Substitutions in a minibinder against a MarR family regulator

The starting design is a helical minibinder of 94 residues that lays its first two helices against a loop and neighboring helices of its target, a MarR family DNA-binding transcriptional regulator from Chitinophaga.

Target sequence: MNHAQDITLASDMRAALSRLLRQLRKQPVPYQVSVTEHTTLALLDLHKQLLPSELAAMEKVTAQAMSQMLNNLEAQGYIKRTPLEDDKRKVQVSLSKEGARVLTEMRNIRAEWLAKAMSALLNADEKKVLKQAAGIIQRLADYEEHKA

Starting design: SPREFAEKLKKRYLKRLERQLKEDLDPKEIKQRAKLVFKQMGKILDFLAFYKGEDYKKERKEVRKIYRKFRKNAKGNPKKAYRAMLRAQKKILE

Predicted starting complex, target first:
Amino acid sequence: MNHAQDITLASDMRAALSRLLRQLRKQPVPYQVSVTEHTTLALLDLHKQLLPSELAAMEKVTAQAMSQMLNNLEAQGYIKRTPLEDDKRKVQVSLSKEGARVLTEMRNIRAEWLAKAMSALLNADEKKVLKQAAGIIQRLADYEEHKA
Amino acid sequence: SPREFAEKLKKRYLKRLERQLKEDLDPKEIKQRAKLVFKQMGKILDFLAFYKGEDYKKERKEVRKIYRKFRKNAKGNPKKAYRAMLRAQKKILE
């Protein structure tokens, strides 16, 4: 295993994952949530509470763009803003109960499509490989280049 | 099943529209809320059409017509126009 083979595998994996994600996102969902807004909800699910500035940095958007997205999500009832105990001038953003339900339901709709595709296209051995691959992909997603 | 989820979704959204009818909104928020309801209705109808295998083109046209009427009527009385829009959109799902 050499570096050139690792680059080729990484490129192939990135392309395959991108294509699969596009197919998953084509599935109709009954919620008016943009791709960027969905990413914001997912980040809040993962990190629980974030400042608007942290969200803007993670999504690489301007503070103004993030403020507008958060206003739209709040108007739909999907997020909460809570003043920090230490500094009430700052507000943290978190999922509401409705926001968490919406995120879960959108994920379930896409999981149902994927499960259907797996049943139609894969044998038992391929499903086992995919289960192992899912665990490996999760470990890669947690990679941090600079540790504290 | 997808059909059962679609029916639960429809019932849950009907309850949300009922609750929104009772809200006392700042007139400045009404335009944003009406646009969100309009877009959300479109998403629900597309979802129902896809998962139930049914044609909802008439309902989609009516959703757009109701929103256009809201925009005209909101110039005079935004709260009244918004409540009329919510009632009309609710009937499409009932």
């Amino acid at each position: 295993m050499n570096h050139a083979q690792d680059i080729t595998l990484a490129s192939d994996m990135r392309a395959a994952l991108s294509r699969l994600l596009r197919q998953l996102r084509k599935q109709p969902v009954p919620y008016q949530v943009s791709v960027t807004e969905h990413t914001t909800l997912a980040l809040l699910d993962l990190h629980k509470q974030l400042l608007p500035s942290e969200l803007a940095a993670m999504e690489k958007v301007t503070a103004q763009a993030m403020s507008q997205m958060l206003n739209n999500l709040e108007a739909q009832g999907y997020i909460k803003r809570t003043p920090l105990e230490d500094d009430k001038r700052k507000v943290q953003v978190s999922l509401s109960k409705e926001g968490a339900r919406v995120l879960t339901e959108m994920r379930n709709i896409r999981a149902e499509w994927l499960a259907k595709a797996m049943s139609a296209l894969l044998n038992a051995d391929e499903k086992k490989v995919l289960k192992q691959a899912a665990g490996i992909i999760q470990r890669l997603a947690d990679y941090e280049e600079h540790k504290a | 099943s997808p059909r059962e989820f679609a029916e639960k979704l429809k019932k849950r959204y009907l309850k949300r529209l009922e609750r929104q009818l009772k809200e006392d909104l700042d007139p400045k928020e009404i335009k944003q809320r009406a646009k969100l309801v309009f877009k959300q209705m479109g998403k629900i109808l597309d979802f129902l059409a896809f998962y139930k295998g049914e044609d909802y083109k008439k309902e989609r046209k009516e959703v757009r017509k109701i929103y256009r009427k809201f925009r005209k009527n909101a110039k005079g009385n935004p709260k009244k126009a918004y409540r009329a829009m919510l009632r009309a959109q609710k009937k499409i799902l009932e």

The binder's second helix follows the target loop from P28 to Q32, meeting it with K39, Q40, K43, F47 and F50. From its first helix, F5, R12 and R16 reach the target helices that carry I109, E105 and Q76. All structures and binding changes here are computed, not measured.

What follows from the binder substitutions L9I, R16F and R71K? L9 rests on target P30 and Y31, R16 hydrogen-bonds to the backbone of target Q76, and third-helix R71 has no lasting contact. The variant is predicted to diminish binding. I9 keeps only target P30, F16 cannot donate a hydrogen bond, and binder R12 and Q40 lose their bonds to the loop, all of which may contribute.

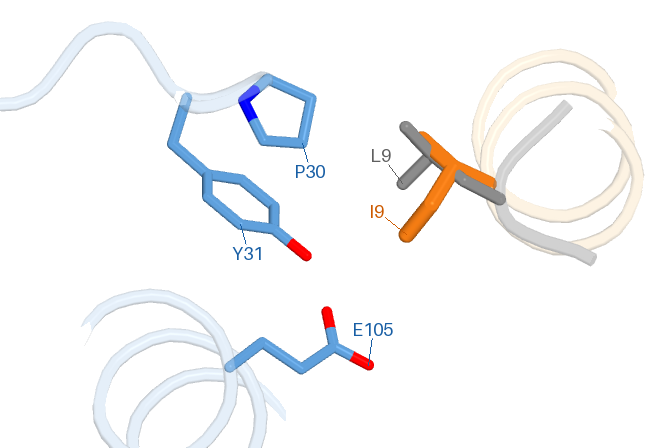
L9I near target P30, Y31 and E105, with the old side chain gray, the new one orange and target residues blue. Throughout, dashed lines are the polar contacts of just the one model drawn; the text goes by what most predictions agree on, which may be fewer bonds.

How do F5V, K39P and Y51D fare? F5 lies against target E105 and I109, K39 meets target Q32, and Y51 grazes target P28 and I109. Together they are predicted to impair binding severely. The binder cannot be placed reliably, so its contacts are unknown, but proline may distort the second helix.

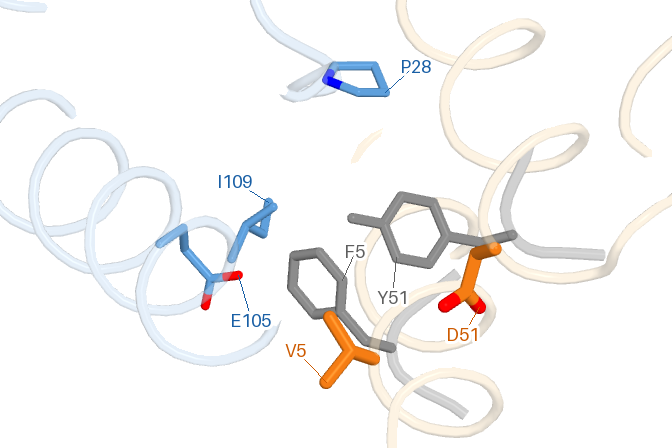
F5V and Y51D beside target P28, E105 and I109.

What if F5Y and L9F replace the first-helix residues covering target E105, I109, P30 and Y31? Predicted binding diminishes sharply. No dependable arrangement emerges, perhaps because the two larger side chains crowd each other or the target.

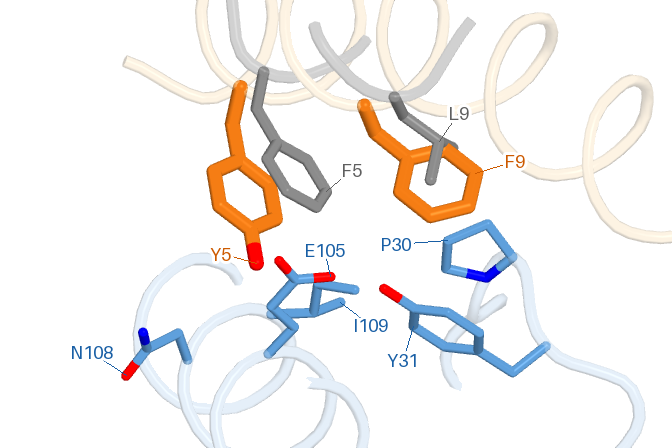
F5Y and L9F with target P30, Y31, E105 and I109.

R33 brushes target A75, while K43 lies along target P30, Y31 and Q32. What do R33I and K43I do? The pair is predicted to impair binding. The binder's placement is uncertain, though short, branched isoleucine may fail to span the loop as lysine does.

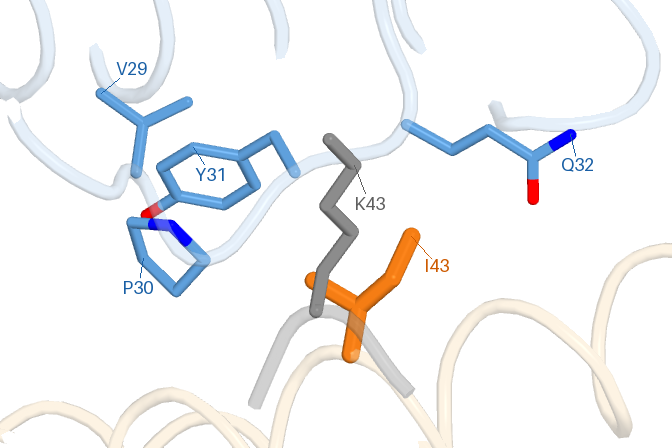
K43I beside target V29, P30, Y31 and Q32.

Binder Q40 hydrogen-bonds to the backbone of target P30 and Q32. What comes of Q40H? It is predicted to improve binding, and this variant replaces the starting design as parent. H40 keeps the bond to target P30 and sets its ring against target Y31, while binder I44 settles onto target P30. This packing apparently outweighs some lost first-helix contacts.

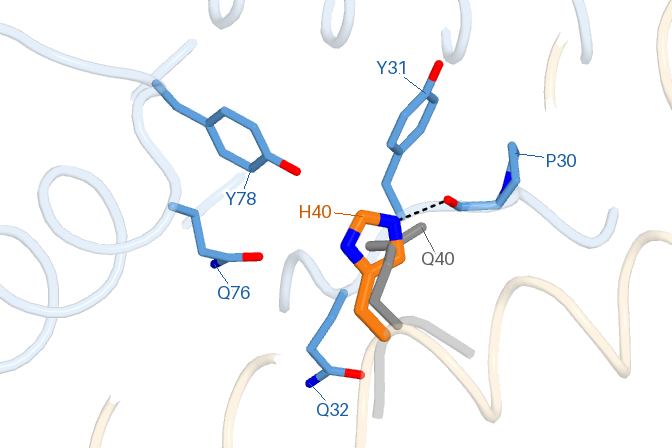
Q40H among target P30, Y31, Q32 and Q76.

What happens with R16W, F47L and F50K? R16 bonds to the backbone of target Q76, F47 covers target V29, P30 and I109, and F50 rests on target P28. The combination is predicted to diminish binding greatly. Without a reliable structure the cause is open, but removing two aromatic rings from the proline-bearing loop is a plausible one.

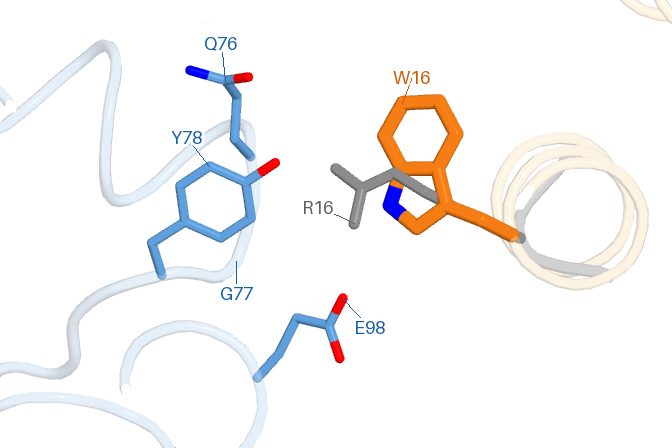
R16W, overlaid on the parent's pose, near target Q76, Y78 and E98.

Does E29Q matter, at a second-helix position with no steady target contact? Predicted binding is essentially unchanged, and the parent stays. Binder L36 picks up target A75, but Q29 also stays clear of the target, suggesting that this charge matters little.

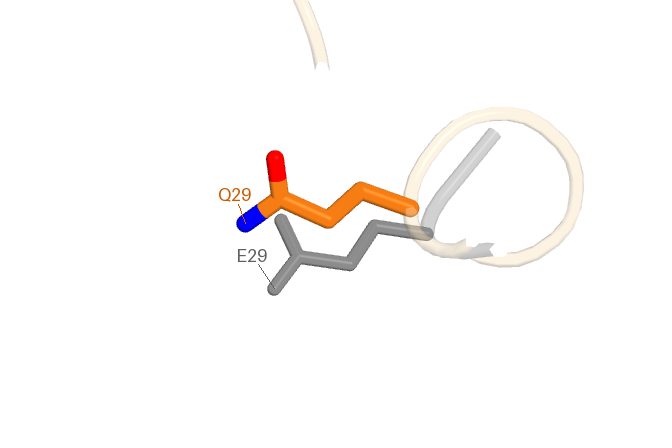
E29Q, with no target residue near enough to draw.

What does R16H do where arginine bonds to the backbone of target Q76? It is predicted to impair binding. H16 makes no lasting contact, probably because it is too short. Binder R33 also loses a backbone bond to target A75, although R12 regains its bond to target Y31.

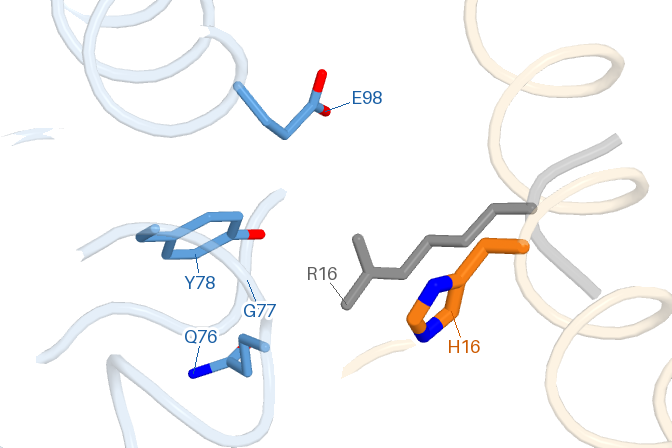
R16H near target Q76, Y78 and E98.

How do F5W, R12E and R16K compare with the parent? F5 touches target I109, R12 forms a salt bridge with target E105 beside the like-charged target R101, and R16 bonds to target Q76. Predicted binding is heavily impaired. Yet W5 hydrogen-bonds to target E105 and packs broadly, E12 pairs with target R101, and K16 keeps the backbone bond. These contacts do not explain the drop, though the lost salt bridge may count.

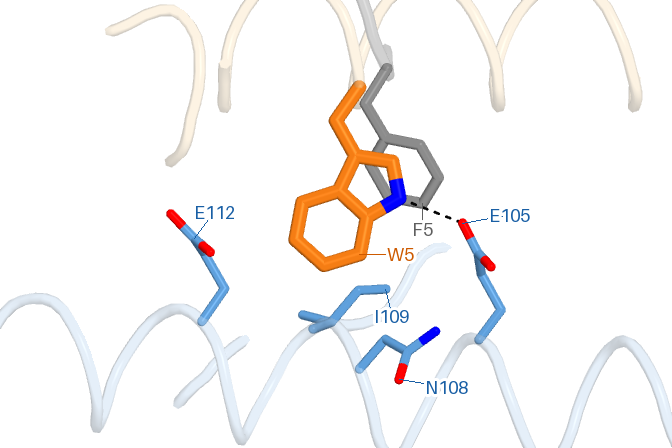
F5W against target E105, N108, I109 and E112.

What about enlarging the aromatics with F5Y, F47Y and Y51W? Both phenylalanines touch target I109, F47 also covers target V29 and P30, and Y51 skims target P28 and I109. This set is predicted to diminish binding sharply. The new tyrosines retain the packing, Y5 adds a bond to target E105, and W51 remains peripheral, so the contacts offer no clear reason.

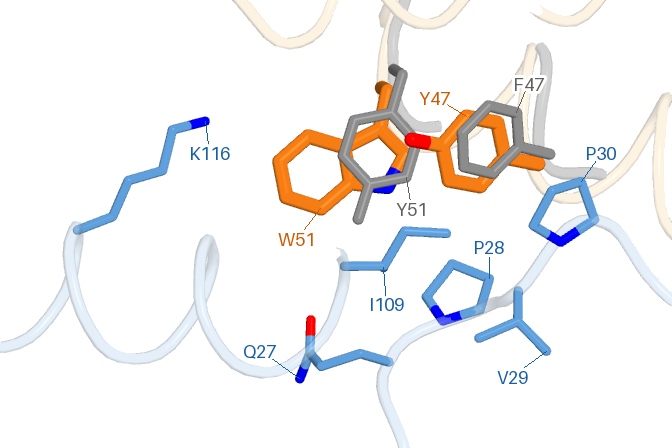
F47Y and Y51W near target P28, V29, P30, I109 and K116.

Binder L9 rests on target P30, and binder Q32 hydrogen-bonds to target N72. What results from L9I with Q32L? The pair is predicted to boost binding and is carried forward. I9 still meets target P30, while L32 lies against target A75. Nonpolar contact with alanine's methyl group may be worth more than the polar bond, but neither substitution is tested alone.

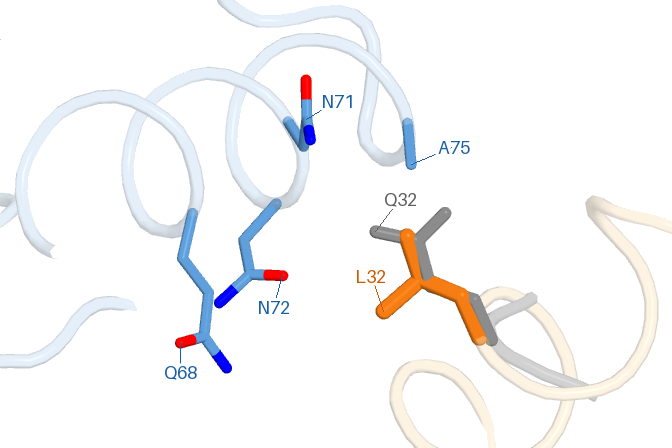
Q32L beside target N71, N72 and A75.

How does E29Q behave in this parent, where E29 still has no stable contact? It leaves predicted binding about the same and is not kept. Q29 only grazes target A75, probably too lightly to matter.

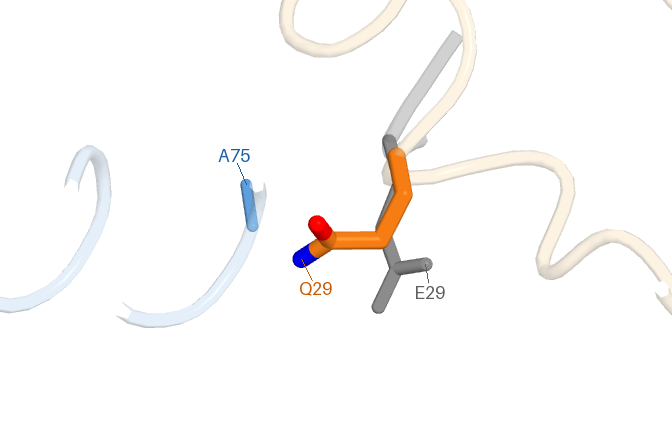
E29Q near target A75.

What if F5L, F47N and Y51L remove three rings? F5 meets target I109, F47 covers target V29 and P30, and Y51 brushes target P28 and I109. The variant is predicted to impair binding greatly. No trustworthy pose results, though polar asparagine seems a poor match for the loop's nonpolar surface.

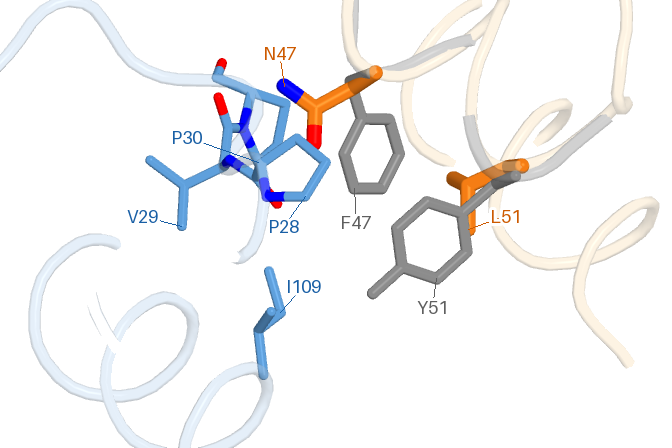
F47N and Y51L, overlaid on the parent's pose, with target P28, V29, P30 and I109.

What do E29Q and H40N bring? E29 has no steady partner, whereas H40 bonds to the backbone of target P30 and leans on target Y31 and Q32. Predicted binding diminishes steeply. N40 bonds instead to target Q76 and the backbone of target Q32. Since E29Q alone is neutral, losing histidine's ring packing and original bond is the likely cause.

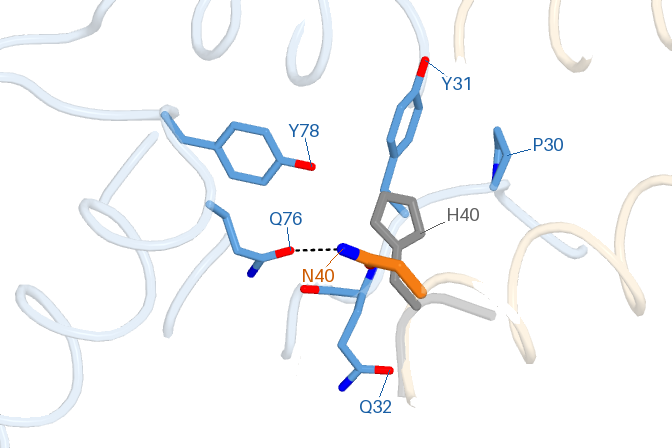
H40N among target P30, Y31, Q32 and Q76.

I9 touches target P30, and F47 covers target V29 and P30. How do I9L and F47T turn out? They are predicted to impair binding severely. Both new residues reach target P30, and T47 bonds to the backbone of target V29, but that bond probably cannot replace a broad aromatic face.

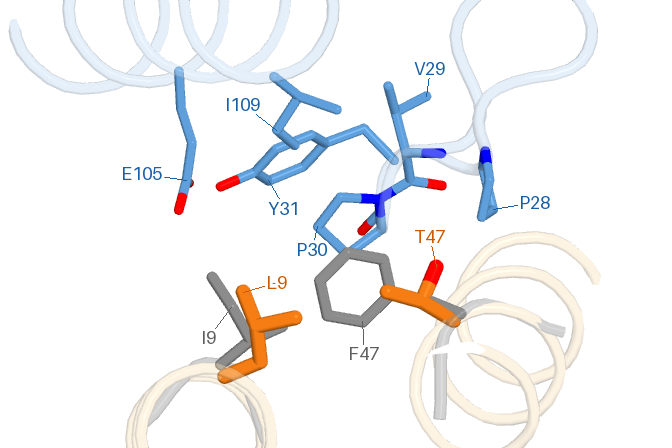
F47T and I9L near target V29, P30, Y31 and I109.

What is the effect of R16K, E29Q and Y51K? R16 bonds to the backbone of target Q76, E29 lacks a partner, and Y51 skims target P28 and I109. This variant is predicted to improve binding and becomes the parent. K16 keeps the backbone bond and adds a salt bridge with target E98, while Q29 and K51 make no lasting contact. Binder F47 gains target P28 and I109, and R12 bonds to target Y31. The salt bridge and fuller packing may both help, but the credit cannot be divided.

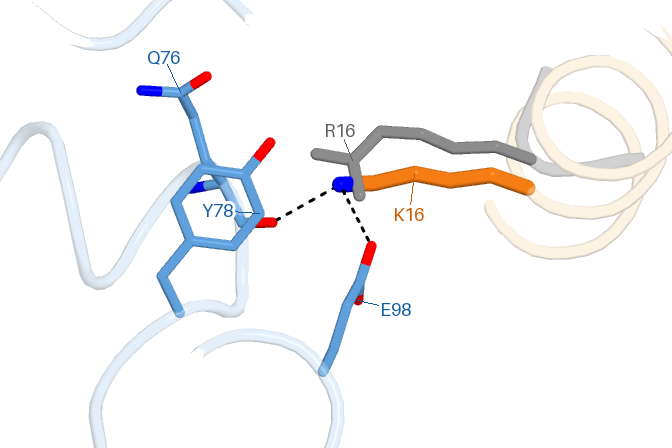
R16K with target Q76, Y78 and E98.

K16 engages target Q76 and E98, and L32 rests on target A75. What follows from K16E and L32F? The pair is predicted to diminish binding. F32 reaches target N72 as well as A75, but binder R33 loses its backbone bond there. E16 has no stable contact, plausibly because target E98 repels it.

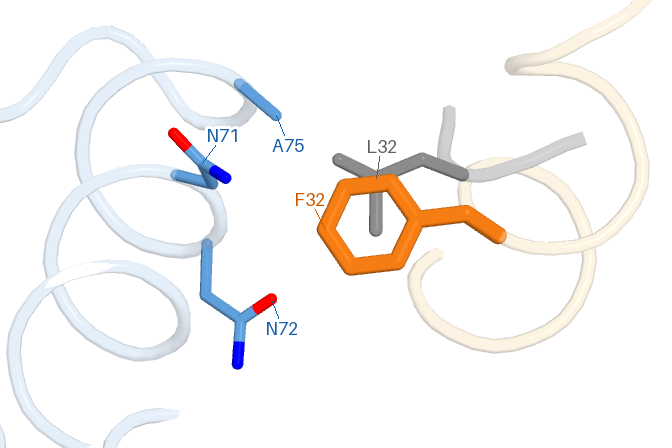
L32F beside target N71, N72 and A75.

The best design carries L9I, R16K, E29Q, Q32L, Q40H and Y51K. It is predicted to bind far better than the start, with a confidently modelled interface.

Final design: SPREFAEKIKKRYLKKLERQLKEDLDPKQIKLRAKLVFKHMGKILDFLAFKKGEDYKKERKEVRKIYRKFRKNAKGNPKKAYRAMLRAQKKILE

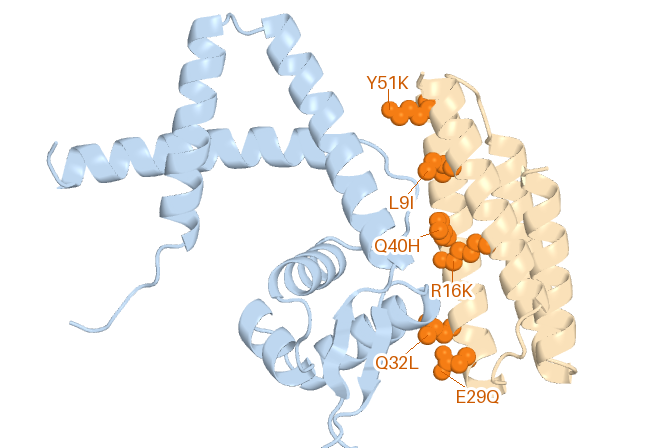
The final complex, with the target pale blue, the binder pale orange and side chains that differ from the start as orange spheres.

The predictions favor a binder that surrounds the target loop at P30. That means phenylalanines at binder positions 47 and 50, aliphatic side chains at 9 and 44, a long lysine at 43, and a histidine at 40 that combines a backbone hydrogen bond with ring packing. Around this core, they favor F5 on target I109, R12 paired with target E105, L32 and R33 at target A75, and a long, positive side chain at 16 reaching target Q76 and E98. Binder position 29 tolerates losing its charge, and 51 needs no ring.

They disfavor asparagine at 40 and rings or negative charge at 16. Every variant that alters F5 or F47 fares far worse, as does the one with proline in the second helix, although these substitutions always come with others. At this site, a new hydrogen bond appears to be a poor trade for aromatic packing on the loop.